Engineer: This site asks a binder to do several chemical jobs at once. Strands offer backbone groups that want hydrogen-bond partners, oily side chains need covering, and charged lysines and glutamates sit close by, so a greasy surface alone won't do, nor will a purely polar one. The target is a short subunit dehydrogenase from Hyphomicrobiales, and the binder is a nanobody. What are we working with?

Analyst: Two sequences, with residues numbered straight along each chain rather than by an antibody scheme. All structures here are modelled, and each mutation's effect comes from comparing computed interface scores, not from a measurement.

Target sequence: MIKDKVIIITGASSGIGEATAKQLASKGGKVVLGARRIDKLKQISEDIVAAGGQAVYQELDVTNPAHSKAIAALAQESFGRVDAIFLMPASCRHRRFRPLR

Starting nanobody, the first baseline: EVQLVESGGGLVRAGGSLRLSCAASLRPSDFINARFGWFRQDPGKEREFVAAIMWIGSRTSYPDSVKGRFTISKDNARNAVYLQMNNLKPEDTAVYYCAVRDPSKPDPDGYEYWGQGTQVTVSS

Computed backbone of the complex, before any changes:
């Protein structure tokens, strides 16, 4: 059940990342979008919110541990938890799922 | 440019209540994940965090010194944030500031935009 789950999505500005974020939000997920391209993240987040979903976003360079800490803090500040991390590369890389407990 | 205007300060007896307002010039689309805060400062002291609210998700945060007495809230239609202050004490006397940050960049520490402040004075 996706409803009320808080999901961090890396590579969220990619086509697959955007489609995943919008689908999760349409199912009641609360999405936290990370990627290098802030302008693209803003547009995706606006689309989600306009459709009645919940999204926040932050610049994320996955090679920078400080960015990973910061986006986790944003998820906590905005929604109070982190249920999963979807690792979607900016280019065609295999997806990984990393549920948090 | 983001502008914040506080109002609602004044003189009140201990045990009384005040409601502060912060009118913001930003639109939600400008800072979709904006974090608003209230801070207070006595002359000669460092600014003290009082309350915060995330615009999306509406989560709130308070230090122990005001928890249970102060409530932050928002009004999407008016682009406004409020601080309801109940059971006021003389030590709550301070200038109260509204502030906002845009956490779209991963620098979490600073608030970028500040209001000019509104005086709250609590008499014994």
């Amino acid at each position: 059940m996706i409803k009320d789950k808080v999901i961090i999505i890396t590579g969220a500005s990619s086509g697959i990342g955007e489609a995943t974020a919008k689908q999760l939000a349409s199912k009641g997920g609360k999405v936290v979008l990370g990627a290098r391209r802030i302008d693209k993240l803003k547009q995706i987040s606006e689309d989600i919110v306009a459709a009645g979903g919940q999204a926040v976003y932050q610049e994320l360079d996955v090679t920078n541990p400080a960015h990973s800490k910061a986006i986790a803090a944003l998820a906590q500040e905005s929604f109070g938890r982190v249920d999963a991390i979807f690792l979607m590369p900016a280019s065609c890389r295999h997806r990984r799922f990393r549920p948090l407990r | 440019e983001v502008q914040l205007v506080e109002s609602g300060g004044g003189l009140v007896r201990a045990g009384g209540s005040l409601r502060l307002s912060c009118a913001a010039s930003l639109r939600p689309s400008d800072f979709i994940n904006a974090r608003f805060g209230w801070f207070r400062q006595d002359p000669g002291k460092e600014r003290e965090f009082v309350a915060a609210i995330m615009w999306i998700g509406s989560r709130t945060s308070y230090p122990d010194s005001v928890k249970g007495r102060f409530t932050i809230s928002k009004d999407n239609a008016r682009n406004a944030v409020y601080l309801q202050m109940n059971n006021l004490k003389p030590e709550d006397t301070a200038v109260y500031y509204c502030a906002v940050r845009d956490p779209s960049k991963p620098d979490p520490d600073g608030y970028e935009y500040w209001g000019q402040g509104t005086q709250v004075t609590v008499s014994s």

Engineer: Start in CDR3, with leucine in place of Pro103. What does that do?

Analyst: It is computed to be strongly favorable, and this mutant becomes the baseline. Pro103 lies against the target's Leu74, and its backbone hydrogen-bonds to the target's Gln58. Leu103 keeps both contacts. A likely reason is that leucine's larger, flexible oily side chain suits Leu74 better than proline's compact ring.

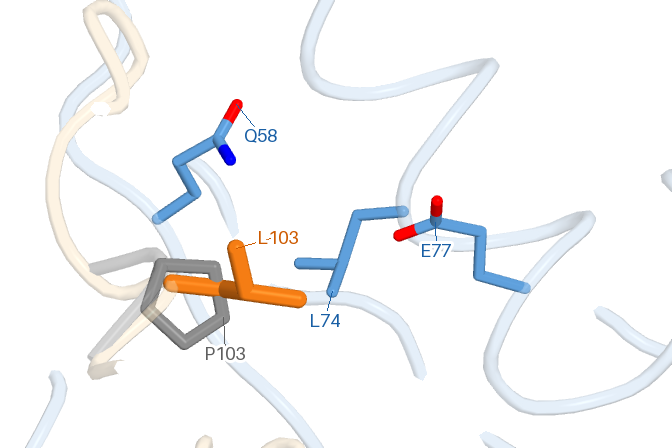
Close-up of leucine in place of Pro103, with the old side chain in gray, the new one in orange and the target's Gln58, Leu74 and Glu77 in blue. Dashes in these pictures mark polar contacts in a single prediction; only those that persist from model to model count as bonds in the text.

Engineer: Next, a pair: leucine in place of Ile32 in CDR1, and phenylalanine in place of Pro106 in CDR3.

Analyst: This mutant ranks far lower, so the baseline stays. Ile32 rests on the target's Ser45, Glu46 and Tyr57; Leu32 keeps those and adds Val49. Pro106 covers the target's Gln58, Glu59 and His67. Phe106 holds on to His67 but swaps the packing on the other two for Ala66 and Ala70, with a backbone hydrogen bond to Glu59. The bulk of phenylalanine may disturb a snug fit, though the pair can't be separated.

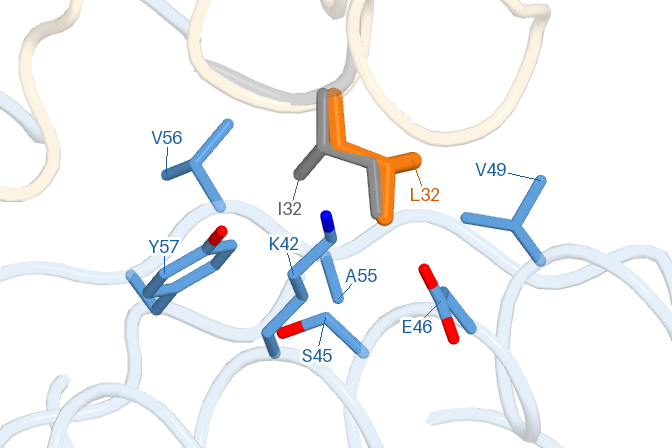
Close-up of leucine in place of Ile32, with the target's Lys42, Ser45, Glu46, Val49, Ala55, Val56 and Tyr57 drawn.

Engineer: What about threonine in place of Ser58 in CDR2, together with glycine in place of Ser104 in CDR3?

Analyst: Predicted affinity is lower, and the mutant is set aside. Ser58 only grazes the target's Ser78, and Thr58 has no lasting contact. Ser104 packs against the target's Tyr57 while pairing backbone to backbone with Glu59; Gly104 keeps the pairing but loses the packing. Elsewhere, the binder's Arg59 gives up its hydrogen bond to the backbone of the target's Gln76, while Arg35 gains a salt bridge with Glu77. Glycine's missing side chain may be part of the cost, but two mutations share the result.

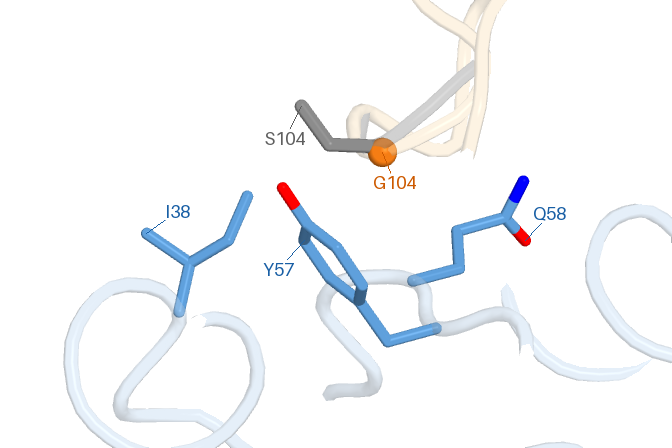
Close-up of glycine in place of Ser104, with the target's Ile38, Tyr57 and Gln58 drawn.

Engineer: Now serine in place of Lys105 and serine in place of Pro108, both in CDR3.

Analyst: The double mutant comes out ahead in the prediction and is the new baseline. Lys105 lies along the target's Ile38; Ser105 lets go of it and just brushes Gln58. Position 108 has no steady contact with the target before or after. The contacts don't explain the gain, and nothing here shows which serine deserves the credit. They do suggest that the lysine's hold on Ile38 is dispensable.

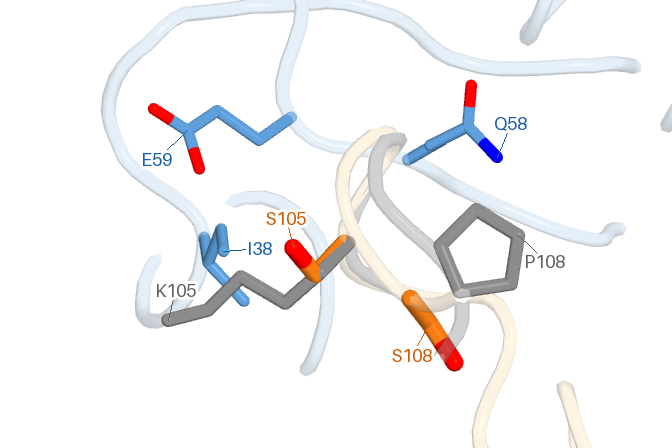
Close-up of serine in place of Lys105 and serine in place of Pro108, with the target's Ile38, Gln58 and Glu59 drawn.

Engineer: In CDR2, try lysine in place of Ile56 along with valine in place of Gly57.

Analyst: That is computed to be very unfavorable, so the baseline holds. Ile56 nestles against the target's Val56 and Phe79, whereas Lys56 makes only a light contact with Val49. Val57 does pack on the target's Ser78 and Phe79, where Gly57 has only light contacts. The binder's Ser29 also loses a hydrogen bond to Glu46, and Arg59 loses its packing on Phe79. A charged lysine is probably a poor replacement for an oily side chain among oily neighbors, but valine's share is unknown.

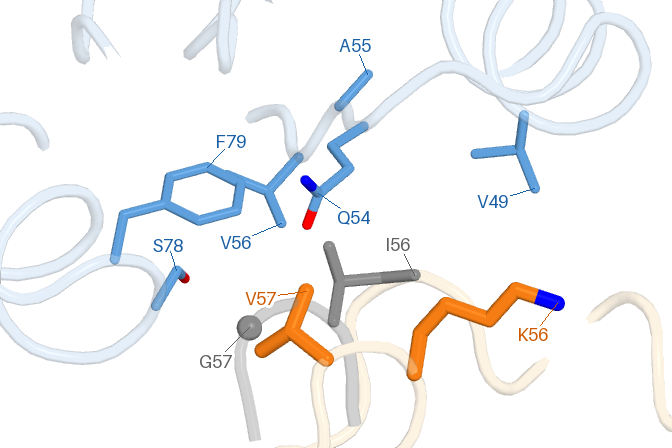
Close-up of lysine in place of Ile56 and valine in place of Gly57, with the target's Val49, Gln54, Ala55, Val56, Ser78 and Phe79 drawn.

Engineer: And a single mutation in the same loop, isoleucine in place of Met54?

Analyst: It ranks lower, and the baseline is unchanged. Met54 packs on the target's Glu77 and Ser78, and Ile54 does the same. The difference appears next door: the binder's Arg59 moves its hydrogen bond from the backbone of Gln76 to that of Glu77, and no longer packs on Glu77. With one hydrogen bond traded for another, the contacts don't clearly account for the drop.

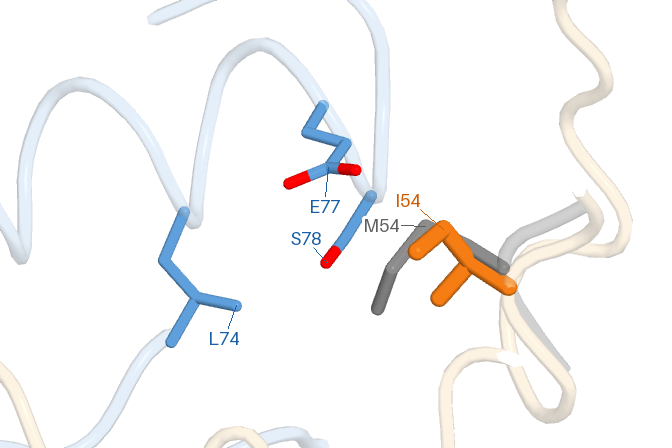
Close-up of isoleucine in place of Met54, with the target's Leu74, Glu77 and Ser78 drawn.

Engineer: Then serine in place of Gly57, on its own?

Analyst: Predicted affinity is about the same, so the mutation isn't carried forward. Gly57 skims the target's Gln54, Ser78 and Phe79. Ser57 hydrogen-bonds to the backbone of Ser78 and packs on Phe79, and the binder's Ile56 also picks up Val49. Against that, Arg59 loses its packing on Glu77. The new contacts may simply be offset by the lost one.

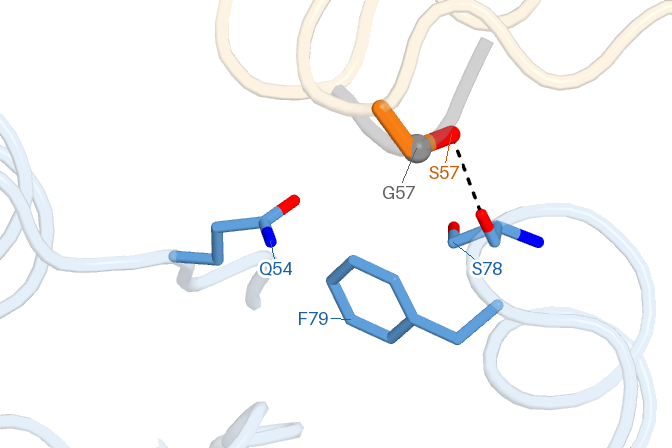
Close-up of serine in place of Gly57, with the target's Gln54, Ser78 and Phe79 drawn.

Engineer: Turn to charge: glutamate in place of Arg35 in CDR1, with asparagine in place of Asp107 in CDR3.

Analyst: The mutant falls far behind in the prediction and is dropped. In the baseline, Arg35 sits close to the target's Glu77 with only slight contact. Glu35 puts a negative charge beside that negative residue, and the repulsion is a plausible cause. Asp107 touches the target's His67 lightly and Asn107 loses even that, so a smaller contribution from there can't be excluded.

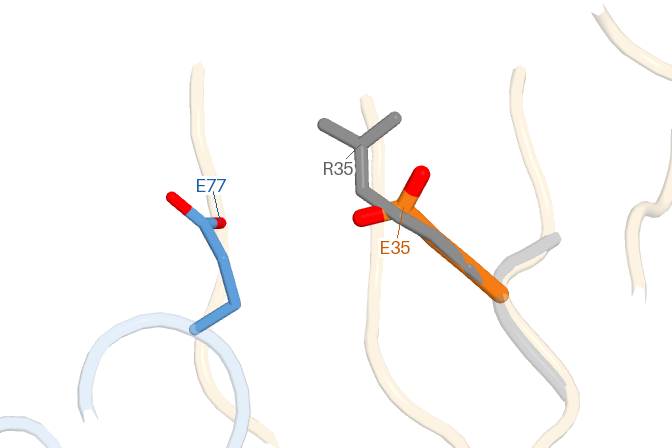
Close-up of glutamate in place of Arg35, with the target's Glu77 drawn.

Engineer: What if position 35 is neutral instead, with tyrosine in place of Arg35 and nothing else changed?

Analyst: This one too is computed to be strongly unfavorable, and the baseline stays put. Tyr35 even forms a hydrogen bond to the target's Glu77, which Arg35 only touches in the baseline model. That bond evidently doesn't make up for the change. The simplest inference is that the positive charge near Glu77 matters more than the contact list implies.

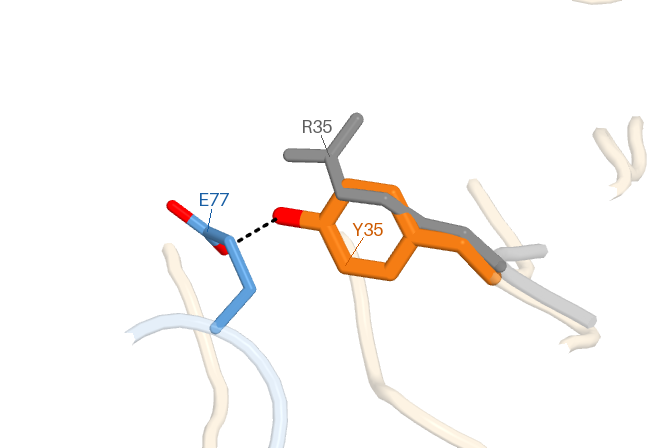
Close-up of tyrosine in place of Arg35, with the target's Glu77 drawn.

Engineer: Now three together: isoleucine in place of Arg59 in CDR2, then aspartate in place of Pro106 and alanine in place of Asp107 in CDR3.

Analyst: The triple mutant ranks far below the baseline, which is kept. Arg59 hydrogen-bonds to the backbone of the target's Gln76 and packs along Glu77, Ser78, Phe79 and Gly80. Ile59 keeps the packing but loses the hydrogen bond. Asp106 trades Pro106's contacts with Gln58, Glu59 and His67 for Ala70 alone, and Ala107 loses a light touch on His67. Losing arginine's polar, charged end is a likely part of the cost, though the three can't be untangled.

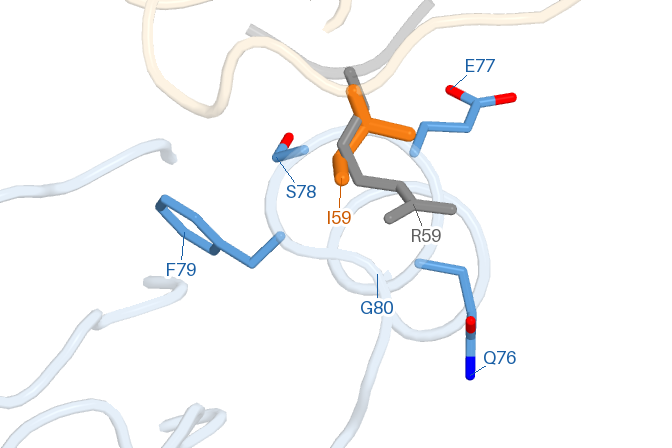
Close-up of isoleucine in place of Arg59, with the target's Gln76, Glu77, Ser78, Phe79 and Gly80 drawn.

Engineer: Back in CDR1, how does glutamine in place of Asn33 fare? It keeps the same amide group on a longer chain.

Analyst: Its predicted affinity is much lower, so Asn33 remains. Asn33 packs on the target's Tyr57 and hydrogen-bonds to its backbone. Gln33 does both and also reaches Val56. The losses lie in neighboring binder residues: Ser29 drops its contacts with Glu46, and Asp30 its salt bridge with Lys42. The longer side chain may push the loop out of place.

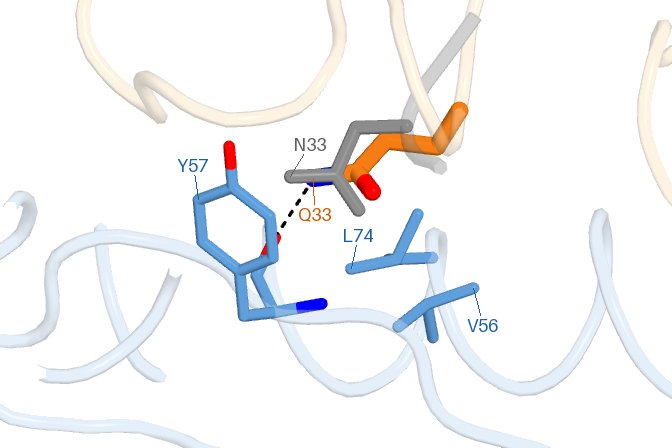
Close-up of glutamine in place of Asn33, with the target's Val56, Tyr57 and Leu74 drawn.

Engineer: Consider valine in place of Ile56, paired with glycine in place of Ser105.

Analyst: It comes out behind in the prediction, and the baseline is retained. Val56 packs on the target's Val56 and Phe79 just as Ile56 does, and Gly105 brushes Gln58 much like Ser105. The contacts therefore don't explain the result. Valine's smaller side chain may fill the oily site less well, but the glycine could equally be responsible.

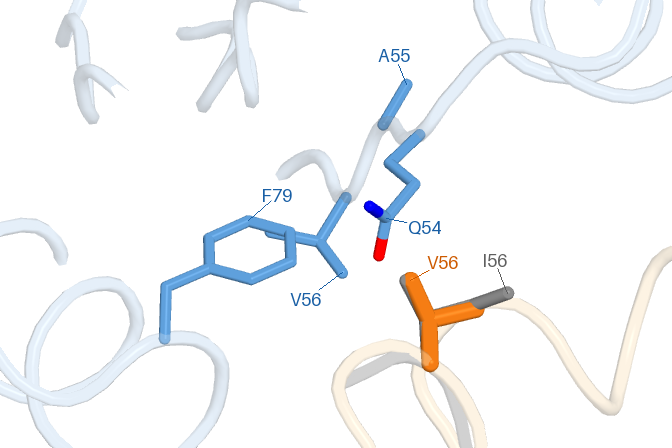
Close-up of valine in place of Ile56, with the target's Gln54, Ala55, Val56 and Phe79 drawn.

Engineer: And histidine in place of Ser105?

Analyst: Nothing much changes: the mutant ranks level with the baseline, which stays. Ser105 has only a faint contact with Gln58, while His105 packs on the target's Ile38 and hydrogen-bonds to Glu59. Those added contacts bring no predicted gain, perhaps because this spot contributes little either way.

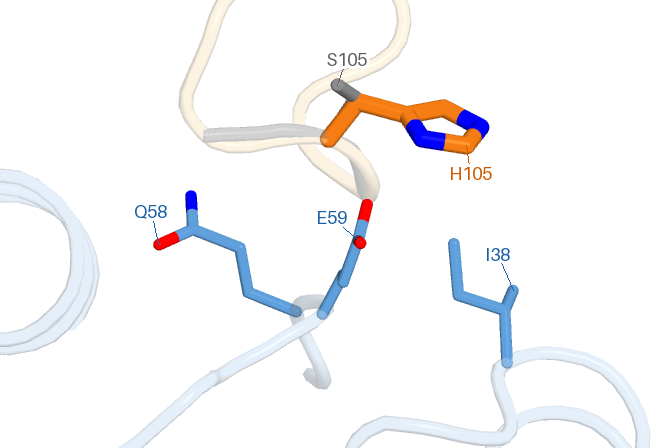
Close-up of histidine in place of Ser105, with the target's Ile38, Gln58 and Glu59 drawn.

Engineer: Let's look at two aromatics, phenylalanine in place of Asn33 and tyrosine in place of Pro106.

Analyst: The pair is computed to be highly unfavorable, and the baseline survives. Asn33 supplies the hydrogen bond to Tyr57's backbone, and Pro106 covers Gln58, Glu59 and His67. For the mutant, the model settles on no reliable placement, so its new contacts can't be read. Phenylalanine can't replace asparagine's side-chain hydrogen bond, which is one probable cost; the tyrosine's effect stays unresolved.

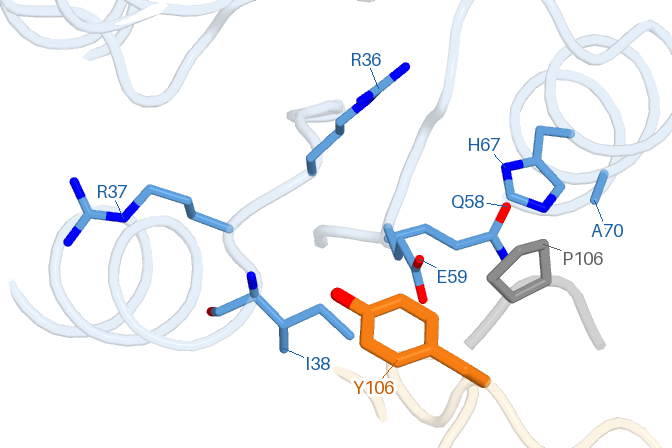
Close-up of tyrosine in place of Pro106, laid onto the earlier design's pose, with the target's Arg36, Arg37, Ile38, Gln58, Glu59, His67 and Ala70 drawn.

Engineer: How about glutamine in place of Ser104?

Analyst: Predicted affinity barely moves, and the baseline carries on as it is. Ser104 packs on the target's Tyr57 and pairs with Glu59 through the backbone. Gln104 preserves both and extends onto Ile38. The longer side chain is tolerated, but its extra reach seems to add little.

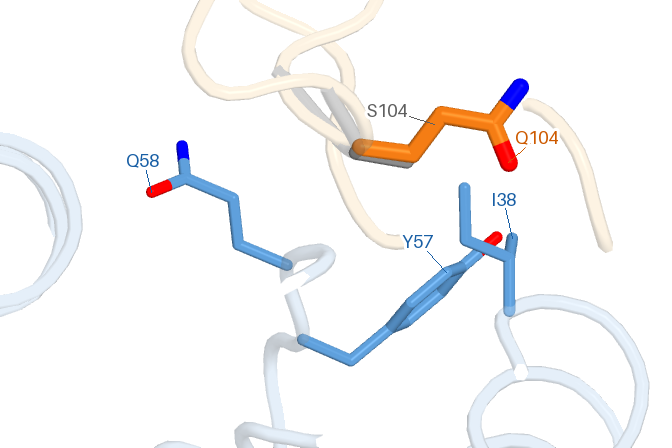
Close-up of glutamine in place of Ser104, with the target's Ile38, Tyr57 and Gln58 drawn.

Engineer: Then arginine in place of Ser105, which brings a positive charge back to that position?

Analyst: It ranks even with the baseline, so serine stays. Arg105 packs on the target's Ile38 and forms a salt bridge with Glu59, neither of which Ser105 does. As with histidine, the extra contacts earn nothing in the prediction. A charge pair at an exposed edge may be worth little.

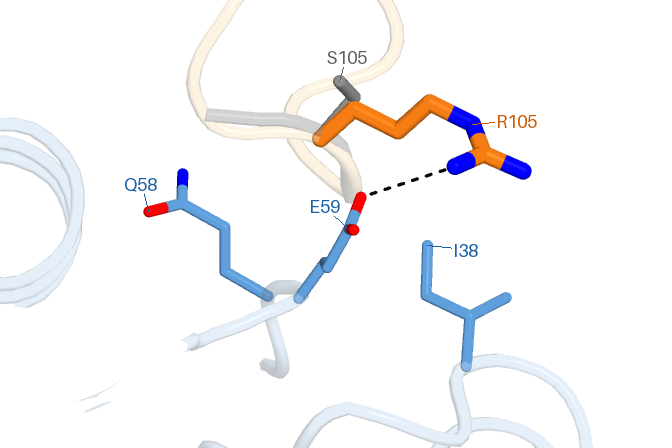
Close-up of arginine in place of Ser105, with the target's Ile38, Gln58 and Glu59 drawn.

Engineer: Next, a triple: leucine in place of Phe31 in CDR1, with isoleucine in place of Met54 and serine in place of Gly57 in CDR2.

Analyst: The combination is computed to be favorable and becomes the baseline. Position 31 has no steady contact with the target in either version. Ile54 keeps Met54's packing on Glu77 and Ser78, and Ser57 brings its hydrogen bond to Ser78's backbone and its packing on Phe79. The binder's Ile56 shifts from Val56 to Val49, Ile32 leaves Tyr57, and Arg59 hydrogen-bonds to Glu77's backbone instead of Gln76's. Alone, Ile54 ranks lower and Ser57 level, so either Leu31 helps or the mutations work together. The contacts don't say which.

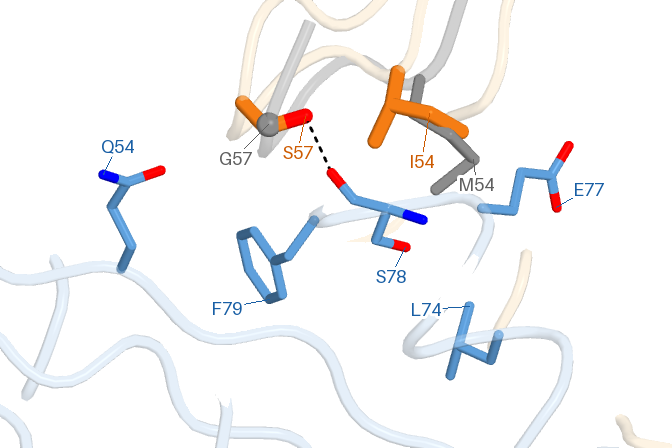
Close-up of isoleucine in place of Met54 and serine in place of Gly57, with the target's Gln54, Leu74, Glu77, Ser78 and Phe79 drawn.

Engineer: From there, phenylalanine in place of Arg35 and leucine in place of Ile54?

Analyst: This mutant ranks far lower, and the baseline is kept. In the current model, Arg35 packs on the target's Glu77 and forms a salt bridge with it; Phe35 has no steady contact. Leu54 keeps Ser78 but loses Glu77, while Ile32 regains Tyr57. Losing the positive charge beside Glu77 is the likelier cause, given the tyrosine result, but leucine may add to it.

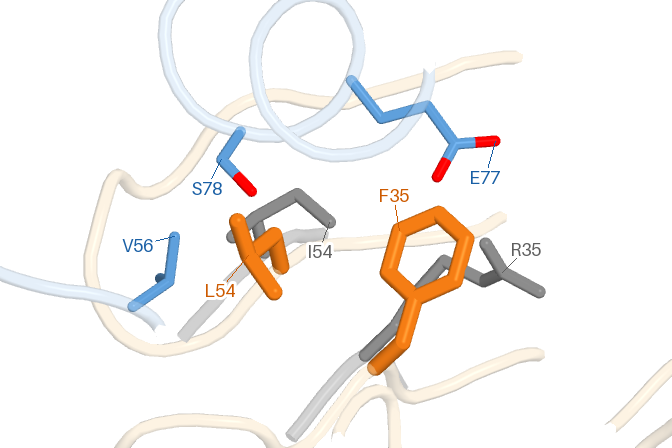
Close-up of phenylalanine in place of Arg35 and leucine in place of Ile54, with the target's Val56, Glu77 and Ser78 drawn.

Engineer: That completes the trials. Which design stands at the end?

Analyst: The mutant with Leu31, Ile54 and Ser57, built on Leu103, Ser105 and Ser108. It ranks far higher than the starting nanobody, and its modelled interface is confident, though whether it binds in reality is unknown.

Final design: EVQLVESGGGLVRAGGSLRLSCAASLRPSDLINARFGWFRQDPGKEREFVAAIIWISSRTSYPDSVKGRFTISKDNARNAVYLQMNNLKPEDTAVYYCAVRDLSSPDSDGYEYWGQGTQVTVSS

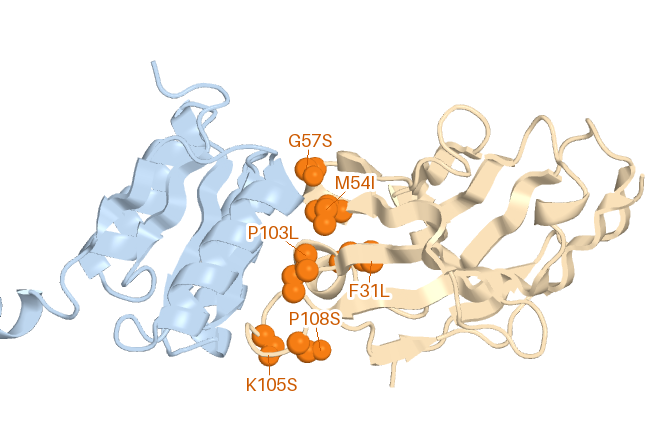
The whole final complex, with the target in pale blue, the binder in pale orange and the side chains that differ from the start as orange spheres.

Engineer: So what does this target want from a binder?

Analyst: The predictions favor a positive charge at position 35, facing the target's Glu77: glutamate, tyrosine and phenylalanine all rank far lower there, and tyrosine does so alone. They favor asparagine at 33, whose side chain hydrogen-bonds to Tyr57's backbone; even the slightly longer glutamine is costly. At 103, an oily leucine against Leu74 is the clearest single gain.

Engineer: And the positions where mutations come together?

Analyst: There the advice is more tentative. Keeping isoleucine at 56, against Val49 and Phe79, looks wise, since lysine and valine both sit in lower-ranked mutants. Arg59, with its backbone hydrogen bond and long packing surface, and the compact Pro106 also seem worth keeping: every mutant that alters them falls far behind, though always with other mutations present. At 104, a side chain that packs on Tyr57 appears useful, and serine and glutamine serve equally well. Position 54 depends on context, as isoleucine ranks lower alone but belongs to the favorable triple.

Engineer: What should a designer avoid?

Analyst: Negative charge near Glu77, lysine among the oily residues around position 56, and bulky aromatics at 33 or 106, with less certainty for the last two since those mutations are never tested alone. It also pays not to count contacts as gains. At 105, histidine and arginine both reach Ile38 and Glu59, yet neither is predicted to beat a plain serine.